# Designing a minibinder against a peptidase A2 domain

The binder covered a surface of strands and adjoining loops, with hydrophobic side chains lying among charged and polar ones. That surface belonged to a peptidase A2 domain-containing protein from a Dehalococcoidia bacterium. All structures here were generated by a model, and all effects on binding were predicted from them rather than measured.

Target sequence, possibly one domain of the protein: MGTLTEVIGVVSSDRQRFEPVEALVDTGATYTMLPSSLLRDLGITPIETRTFILADGQSIQRDIGEAVVQIGDRALTTLVVFADDEAMPLLGAFTLEGFSLAPDPVRQQLVSVTALAVGILEVNQDGEVTQSLVDPHQKQSSARRA

Starting 83-residue minibinder: SIPLPTPEEEERYIKLVFKKIVRFLENNGFKFKTDEKEALKIFLEWVKEYPLAKELIFKNVTKTDEFAKLFVKFYKKYLEENQ

Predicted complex (target, then binder):
Amino acid sequence: MGTLTEVIGVVSSDRQRFEPVEALVDTGATYTMLPSSLLRDLGITPIETRTFILADGQSIQRDIGEAVVQIGDRALTTLVVFADDEAMPLLGAFTLEGFSLAPDPVRQQLVSVTALAVGILEVNQDGEVTQSLVDPHQKQSSARRA
Amino acid sequence: SIPLPTPEEEERYIKLVFKKIVRFLENNGFKFKTDEKEALKIFLEWVKEYPLAKELIFKNVTKTDEFAKLFVKFYKKYLEENQ
């Protein structure tokens, strides 16, 4: 099982620039982490500073911002951590879940996963509850049939 | 206001996709007969010349194996024709 990376695009705050980045897919990272200089050059500014507690009890502070990120042919807004400029860019779980993507270590690529829209339910003519999914991936609730 | 890459941004994206595809192929046992510089040249020629490859460049995220197989076919043909 090898390291999985993905090419993403980071969009400037004025939406005039697109910066391609190779990021390590890391579901152990809650947030996508990008070099601070890259984010600042793209006009992305912090909205919050958070304290993270490391395993040894030490604390660190990192800024968090919002950025539009393109993965494949889709672009979505996600939270990003301002990382040290020398740090490896990471594609984290929060962003992957927002894109409905998961790593497939056997095929060494990202795959689309079915996402459920919480709170959207339909009742079929039998009175059974089904869930209306906005998911082009396919196989809508075959076990929840009509 | 959909963010579309400029030609220069698109080229940087395509070069990073090339690196990802090379890594994928090597991890799956493919042995390149050229150095990386020549392989990149062949890849750029492929993407530029073939509408299918250009169409799939952004879709390789969930179709890496299919995209890589198509590149390998072009790569092998290119080497045979440029012996």
């Amino acid at each position: 099982m090898g390291t999985l990376t993905e090419v993403i695009g980071v969009v400037s705050s004025d939406r005039q620039r697109f910066e391609p980045v190779e990021a390590l897919v890391d579901t152990g990272a809650t947030y996508t982490m990008l070099p601070s200089s890259l984010l600042r050059d793209l006009g992305i500014t912090p909205i919050e500073t958070r304290t993270f507690i490391l395993a040894d009890g030490q604390s660190i502070q990192r800024d968090i911002g919002e950025a539009v990120v393109q993965i494949g042919d889709r672009a979505l807004t996600t939270l990003v951590v301002f990382a040290d400029d020398e740090a490896m860019p990471l594609l984290g779980a929060f962003t992957l879940e927002g894109f409905s993507l998961a790593p497939d270590p056997v095929r060494q690529q990202l795959v689309s996963v079915t996402a459920l829209a919480v709170g959207i339910l339909e009742v079929n003519q039998d009175g059974e509850v089904t869930q209306s999914l906005v998911d082009p991936h396919q196989k809508q609730s075959s076990a929840r049939r009509a | 206001s959909i963010p579309l890459p400029t030609p220069e941004e698109e080229e940087r994206y395509i070069k990073l996709v090339f690196k990802k595809i090379v890594r994928f192929l090597e991890n799956n046992g493919f042995k390149f007969k050229t150095d990386e510089k020549e392989a990149l040249k062949i890849f750029l020629e492929w993407v530029k010349e073939y509408p299918l490859a250009k169409e799939l460049i952004f879709k390789n995220v969930t179709k890496t194996d299919e995209f890589a197989k198509l590149f390998v076919k072009f790569y092998k043909k290119y080497l045979e024709e440029n012996q």

Binder helix 1 lay across target V7, F18 and P20, while a later loop and the start of helix 4 met the region around target Q109. Each candidate was made from, and compared with, the baseline, meaning the best design so far. All mutations were in the binder.

1. F58->L was predicted to weaken binding greatly and was dropped. In helix 3, F58 had only grazed target Q70, G72 and D73, yet the leucine variant could not be placed reliably. Such light contacts did not explain the loss; the ring may have supported the binder's own fold.

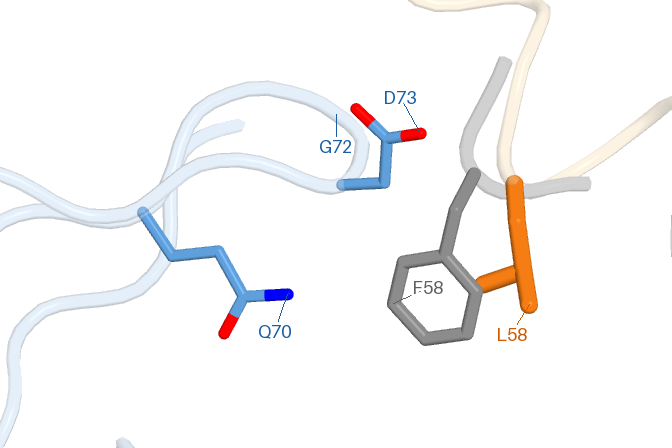
F58->L beside target Q70, G72 and D73, with the old side chain gray, the new one orange and target residues blue. Here and below, any dashes link polar atoms that lie close in one sampled model; some don't hold up in repeat predictions, and the text doesn't count them.

2. T62->L underperformed in silico, so the baseline stood. This loop threonine had touched target L110 and V111 and made a backbone hydrogen bond to Q109. Leucine kept target L110 and reached E6 and L101, but the bond disappeared and neighboring binder V61 lost contacts. The larger side chain may have displaced the loop.

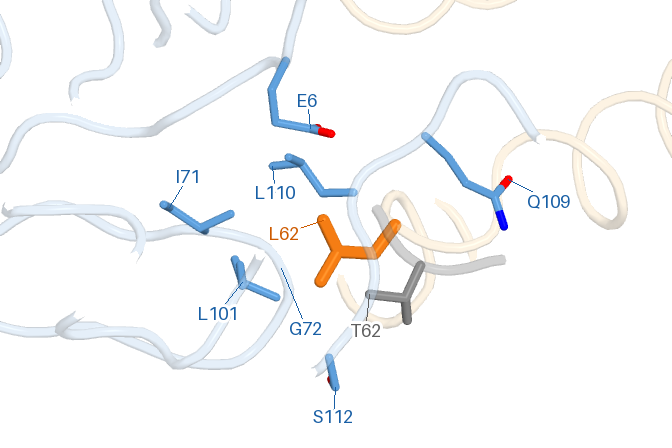
T62->L among target E6, L101, Q109 and L110.

3. Y13->P was expected to reduce affinity sharply and was discarded. Tyrosine had rested on target V7, F18 and P20, and no dependable complex emerged with proline. Lacking both an aromatic ring and a backbone amide hydrogen, proline probably sacrificed that packing and disturbed helix 1.

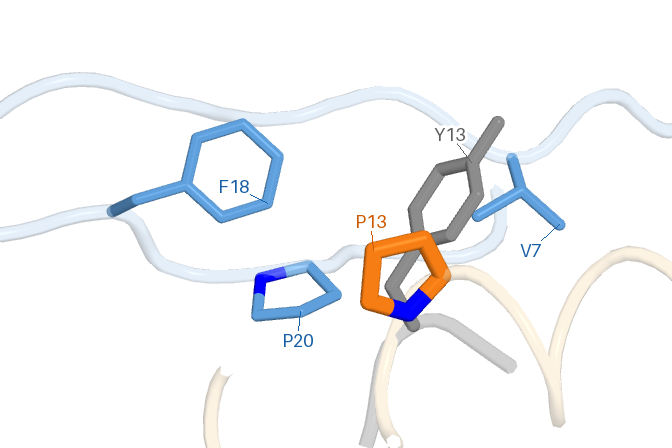
Y13->P laid onto the baseline's pose, with target V7, F18 and P20.

4. R23->I/N60->D was predicted to be harmful and was not kept. In helix 1, R23 had formed a hydrogen bond with target T5 and a salt bridge with E22; isoleucine could make neither. Binder position 60 had no consistent target contact either way, so the arginine was the likelier loss, though it was not tested alone.

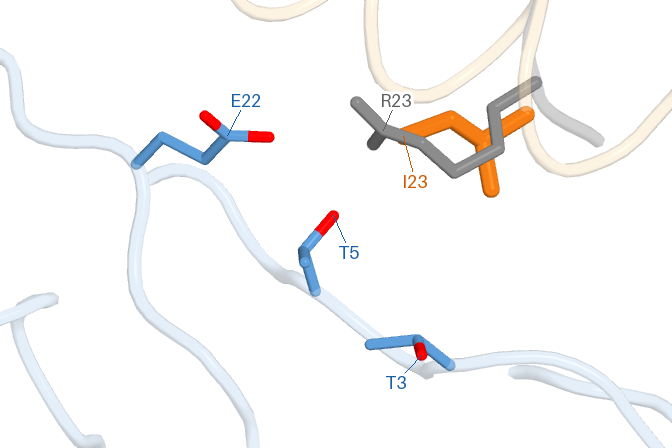
R23->I near target T3, T5 and E22.

5. F24->L was predicted to weaken binding, leaving the baseline unchanged. Both side chains reached target Q108 from helix 1, but binder E9 lost contact with target R17, and binder V61 with target G72. The larger ring perhaps helped seat the binder.

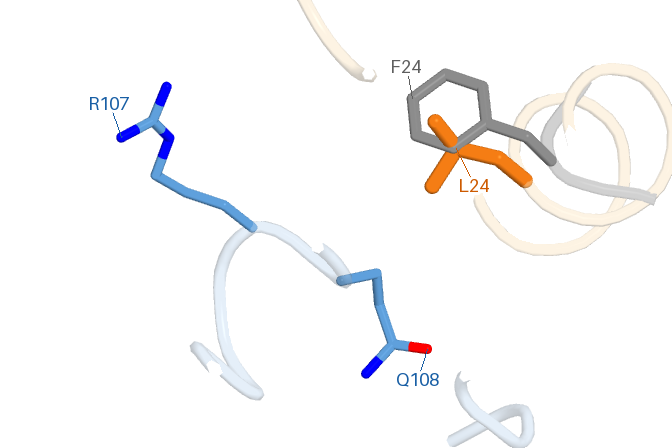
F24->L beside target R107 and Q108.

6. R12->I/K19->R was predicted to be harmless but no improvement, and was not adopted. Isoleucine kept the packing on target P20 and gave up the salt bridge to E19, while the new arginine, further along helix 1, gained one to target E22. The two changes may have cancelled out.

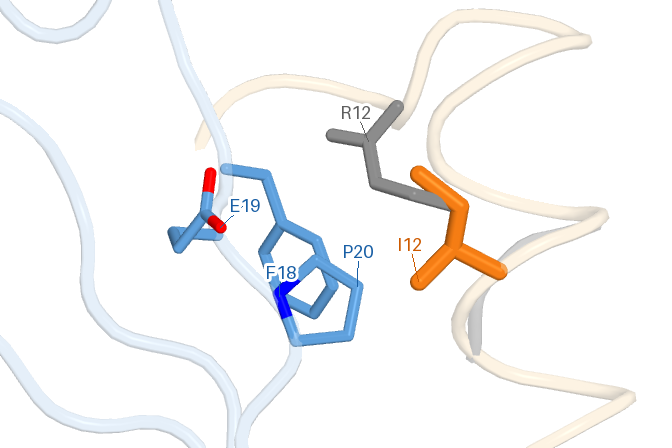
R12->I with target F18, E19 and P20.

7. P3->F was expected to enhance affinity and became the baseline. In the N-terminal loop, proline had touched only target V11. Phenylalanine added target R15 and F18, and its backbone formed a hydrogen bond with Q70. The broad ring plausibly covered nonpolar surface beyond proline's reach.

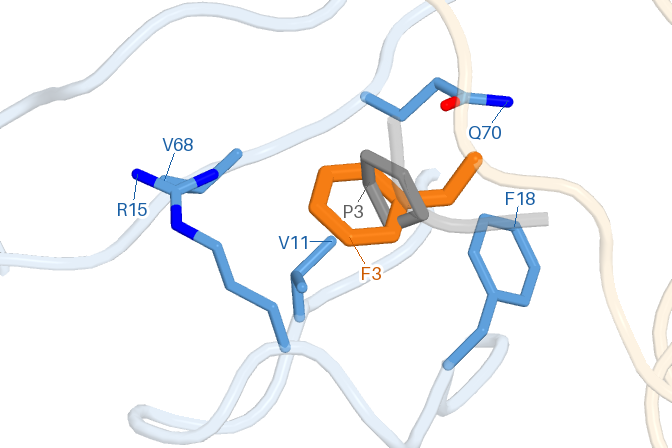
P3->F among target V11, R15, F18, V68 and Q70.

8. Y13->K/L16->F underperformed badly in silico and was dropped. The original helix 1 pair had covered target V7, F18, P20 and V21, whereas the variant had no trustworthy placement. Lysine may have brought charge into this hydrophobic patch, or phenylalanine may have crowded it; their effects could not be separated.

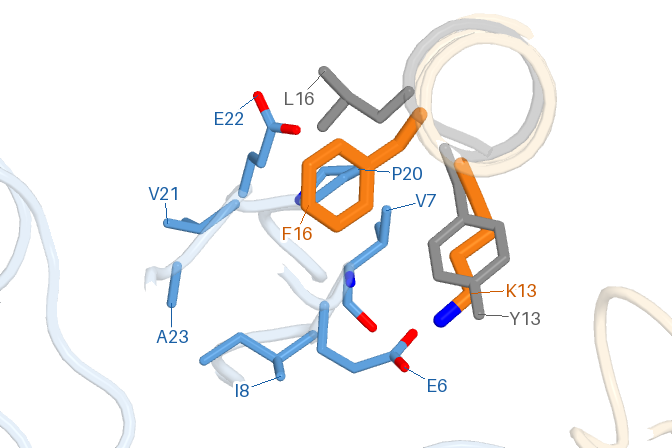
Y13->K/L16->F laid onto the baseline's pose, near target V7, P20 and V21.

9. K20->G was predicted to be very harmful and was rejected. Lysine had lain against target E6 and formed a salt bridge with it. Glycine held no lasting contact, the binder shifted, and binder F24 and V61 lost packing. A new hydrogen bond from binder N60 to target E6 evidently did not compensate, and glycine may also have loosened helix 1.

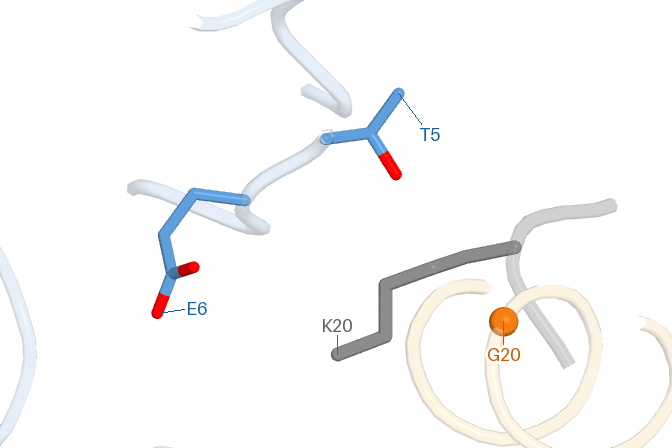
K20->G beside target T5 and E6.

10. F3->Y/L16->M was expected to reduce affinity, and the baseline stayed. Tyrosine additionally reached target Q16 and R17, bonding to the Q16 backbone, but the hydrogen bond to target Q70 was lost. Methionine kept leucine's partners and added target E22. The lost bond or methionine's flexibility might have outweighed the wider contact.

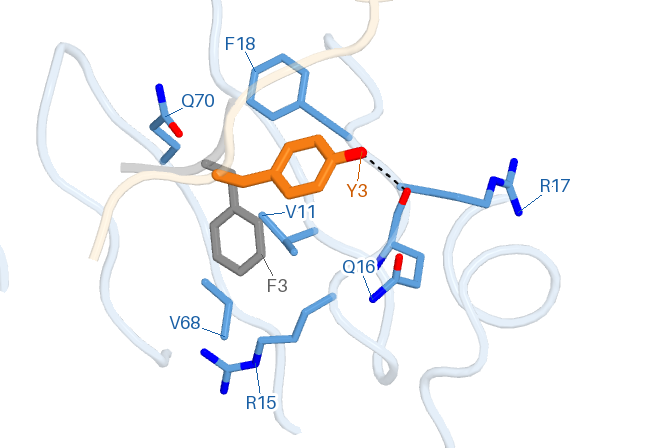
F3->Y with target V11, R15, Q16, R17, F18 and Q70.

11. T6->N/E26->K outperformed the baseline in silico, and both mutations were carried forward. Neither loop position 6 nor helix 1 position 26 consistently touched the target before or after, and a backbone hydrogen bond between binder F58 and target D73 disappeared. The contacts did not explain this gain.

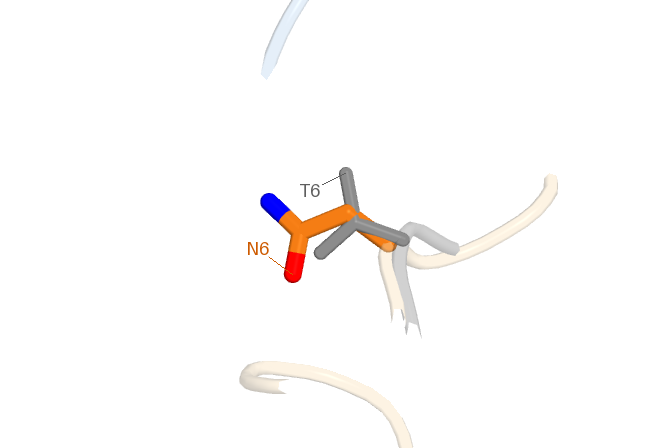
T6->N, with no target residue close enough to draw.

12. V61->T was predicted to weaken binding and was set aside. This loop valine had leaned on target I71, whereas threonine only brushed target E6, V7 and G72. The two side chains have similar shapes, so exchanging a methyl for a hydroxyl probably spoiled a hydrophobic contact.

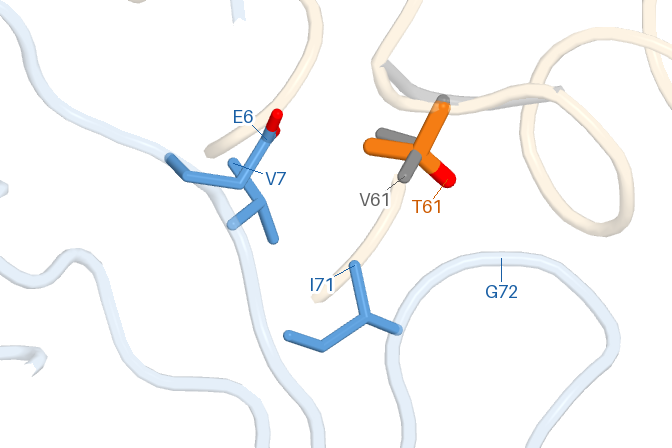
V61->T near target E6, V7, I71 and G72.

13. V17->F/T64->Q underperformed in silico and was not retained. Valine in helix 1 had sat against target V7, which the larger phenylalanine scarcely met, suggesting a poor fit. In helix 4, glutamine kept the backbone hydrogen bond to target Q109 and added a bond to the Q108 backbone. Either mutation could have been responsible.

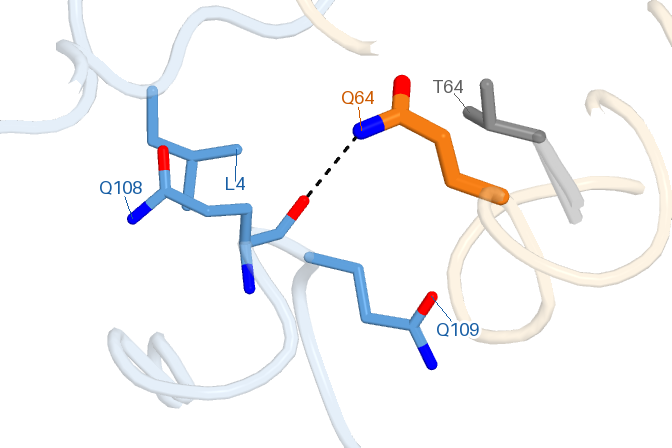
T64->Q with target L4, Q108 and Q109.

14. Y13->F/F67->L was predicted to strengthen binding and became the baseline. Phenylalanine retained tyrosine's contacts with target V7, F18 and P20, while position 67 in helix 4 had no regular target partner in either form. Removing the hydroxyl may have suited the nonpolar patch, or leucine may have improved the binder's internal packing.

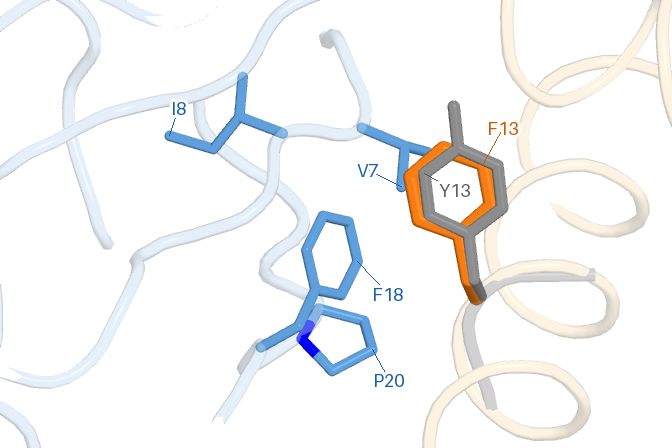
Y13->F against target V7, I8, F18 and P20.

15. K59->G was expected to reduce affinity greatly and was discarded. Glycine preserved the backbone-to-backbone hydrogen bond with target D73 but lost lysine's packing there. Hydrogen bonds from binder N28 to target Q108 and binder D65 to target Q109 also vanished, despite new packing elsewhere. A more flexible helix 3 could have accounted for these distant changes.

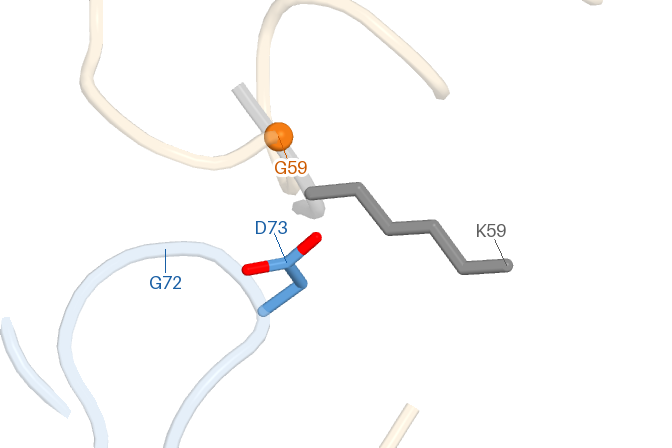
K59->G beside target G72 and D73.

16. E9->L/D65->N was predicted to be severely harmful, so the baseline held. In helix 1, E9 had touched target R17 and F18 and bonded to the F18 backbone. In helix 4, D65 had formed a salt bridge with target R107 and hydrogen bonds with Q109. Without the two carboxylates no convincing complex appeared, suggesting that at least one served as an anchor.

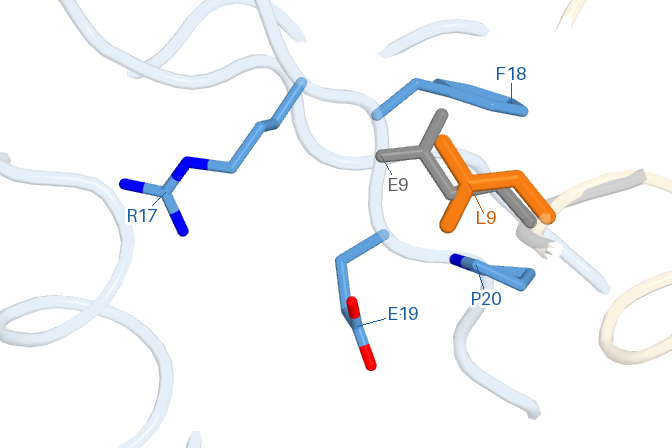
E9->L with target R17, F18, E19 and P20.

The best design was candidate 14, carrying P3->F/T6->N/Y13->F/E26->K/F67->L. It far outperformed the starting design in silico, and its interface was predicted with confidence.

Final sequence: SIFLPNPEEEERFIKLVFKKIVRFLKNNGFKFKTDEKEALKIFLEWVKEYPLAKELIFKNVTKTDELAKLFVKFYKKYLEENQ

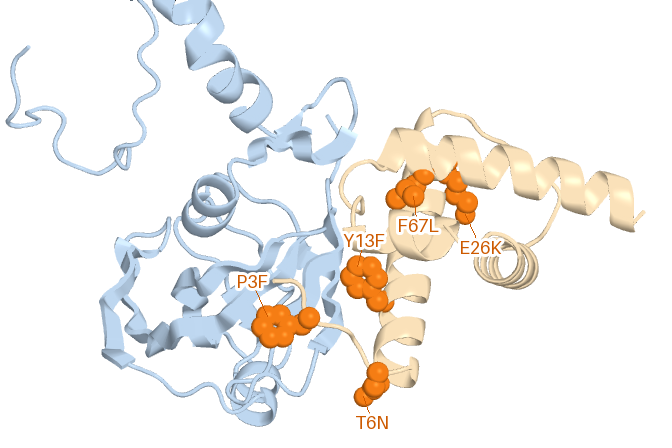
The whole final complex, with the target pale blue, the binder pale orange and side chains that differ from the start as orange spheres.

The predictions favored a hydrophobic center on binder helix 1, with F13, L16 and V17 covering target V7, F18, P20 and V21: an aromatic ring beside modest aliphatic side chains. They also favored phenylalanine at binder position 3, which finally rested on target V11, R15, V68 and A75. This was the only gain traced to a single mutation.

Around that center, they favored complementary charges and hydrogen bonds: binder K20 with target E6, binder R23 with target T5 and E22, binder D65 with target R107, and binder E9 with the backbone of target F18. Of these, only K20 was tested alone. Elsewhere in the binder, they preferred phenylalanine over leucine at 24 and 58, lysine at 59 against target D73, and valine and threonine at loop positions 61 and 62.

The predictions argued against proline or glycine at helical contact positions, charge or extra bulk in the hydrophobic center, and giving up an established salt bridge or hydrogen bond merely to touch more of the target.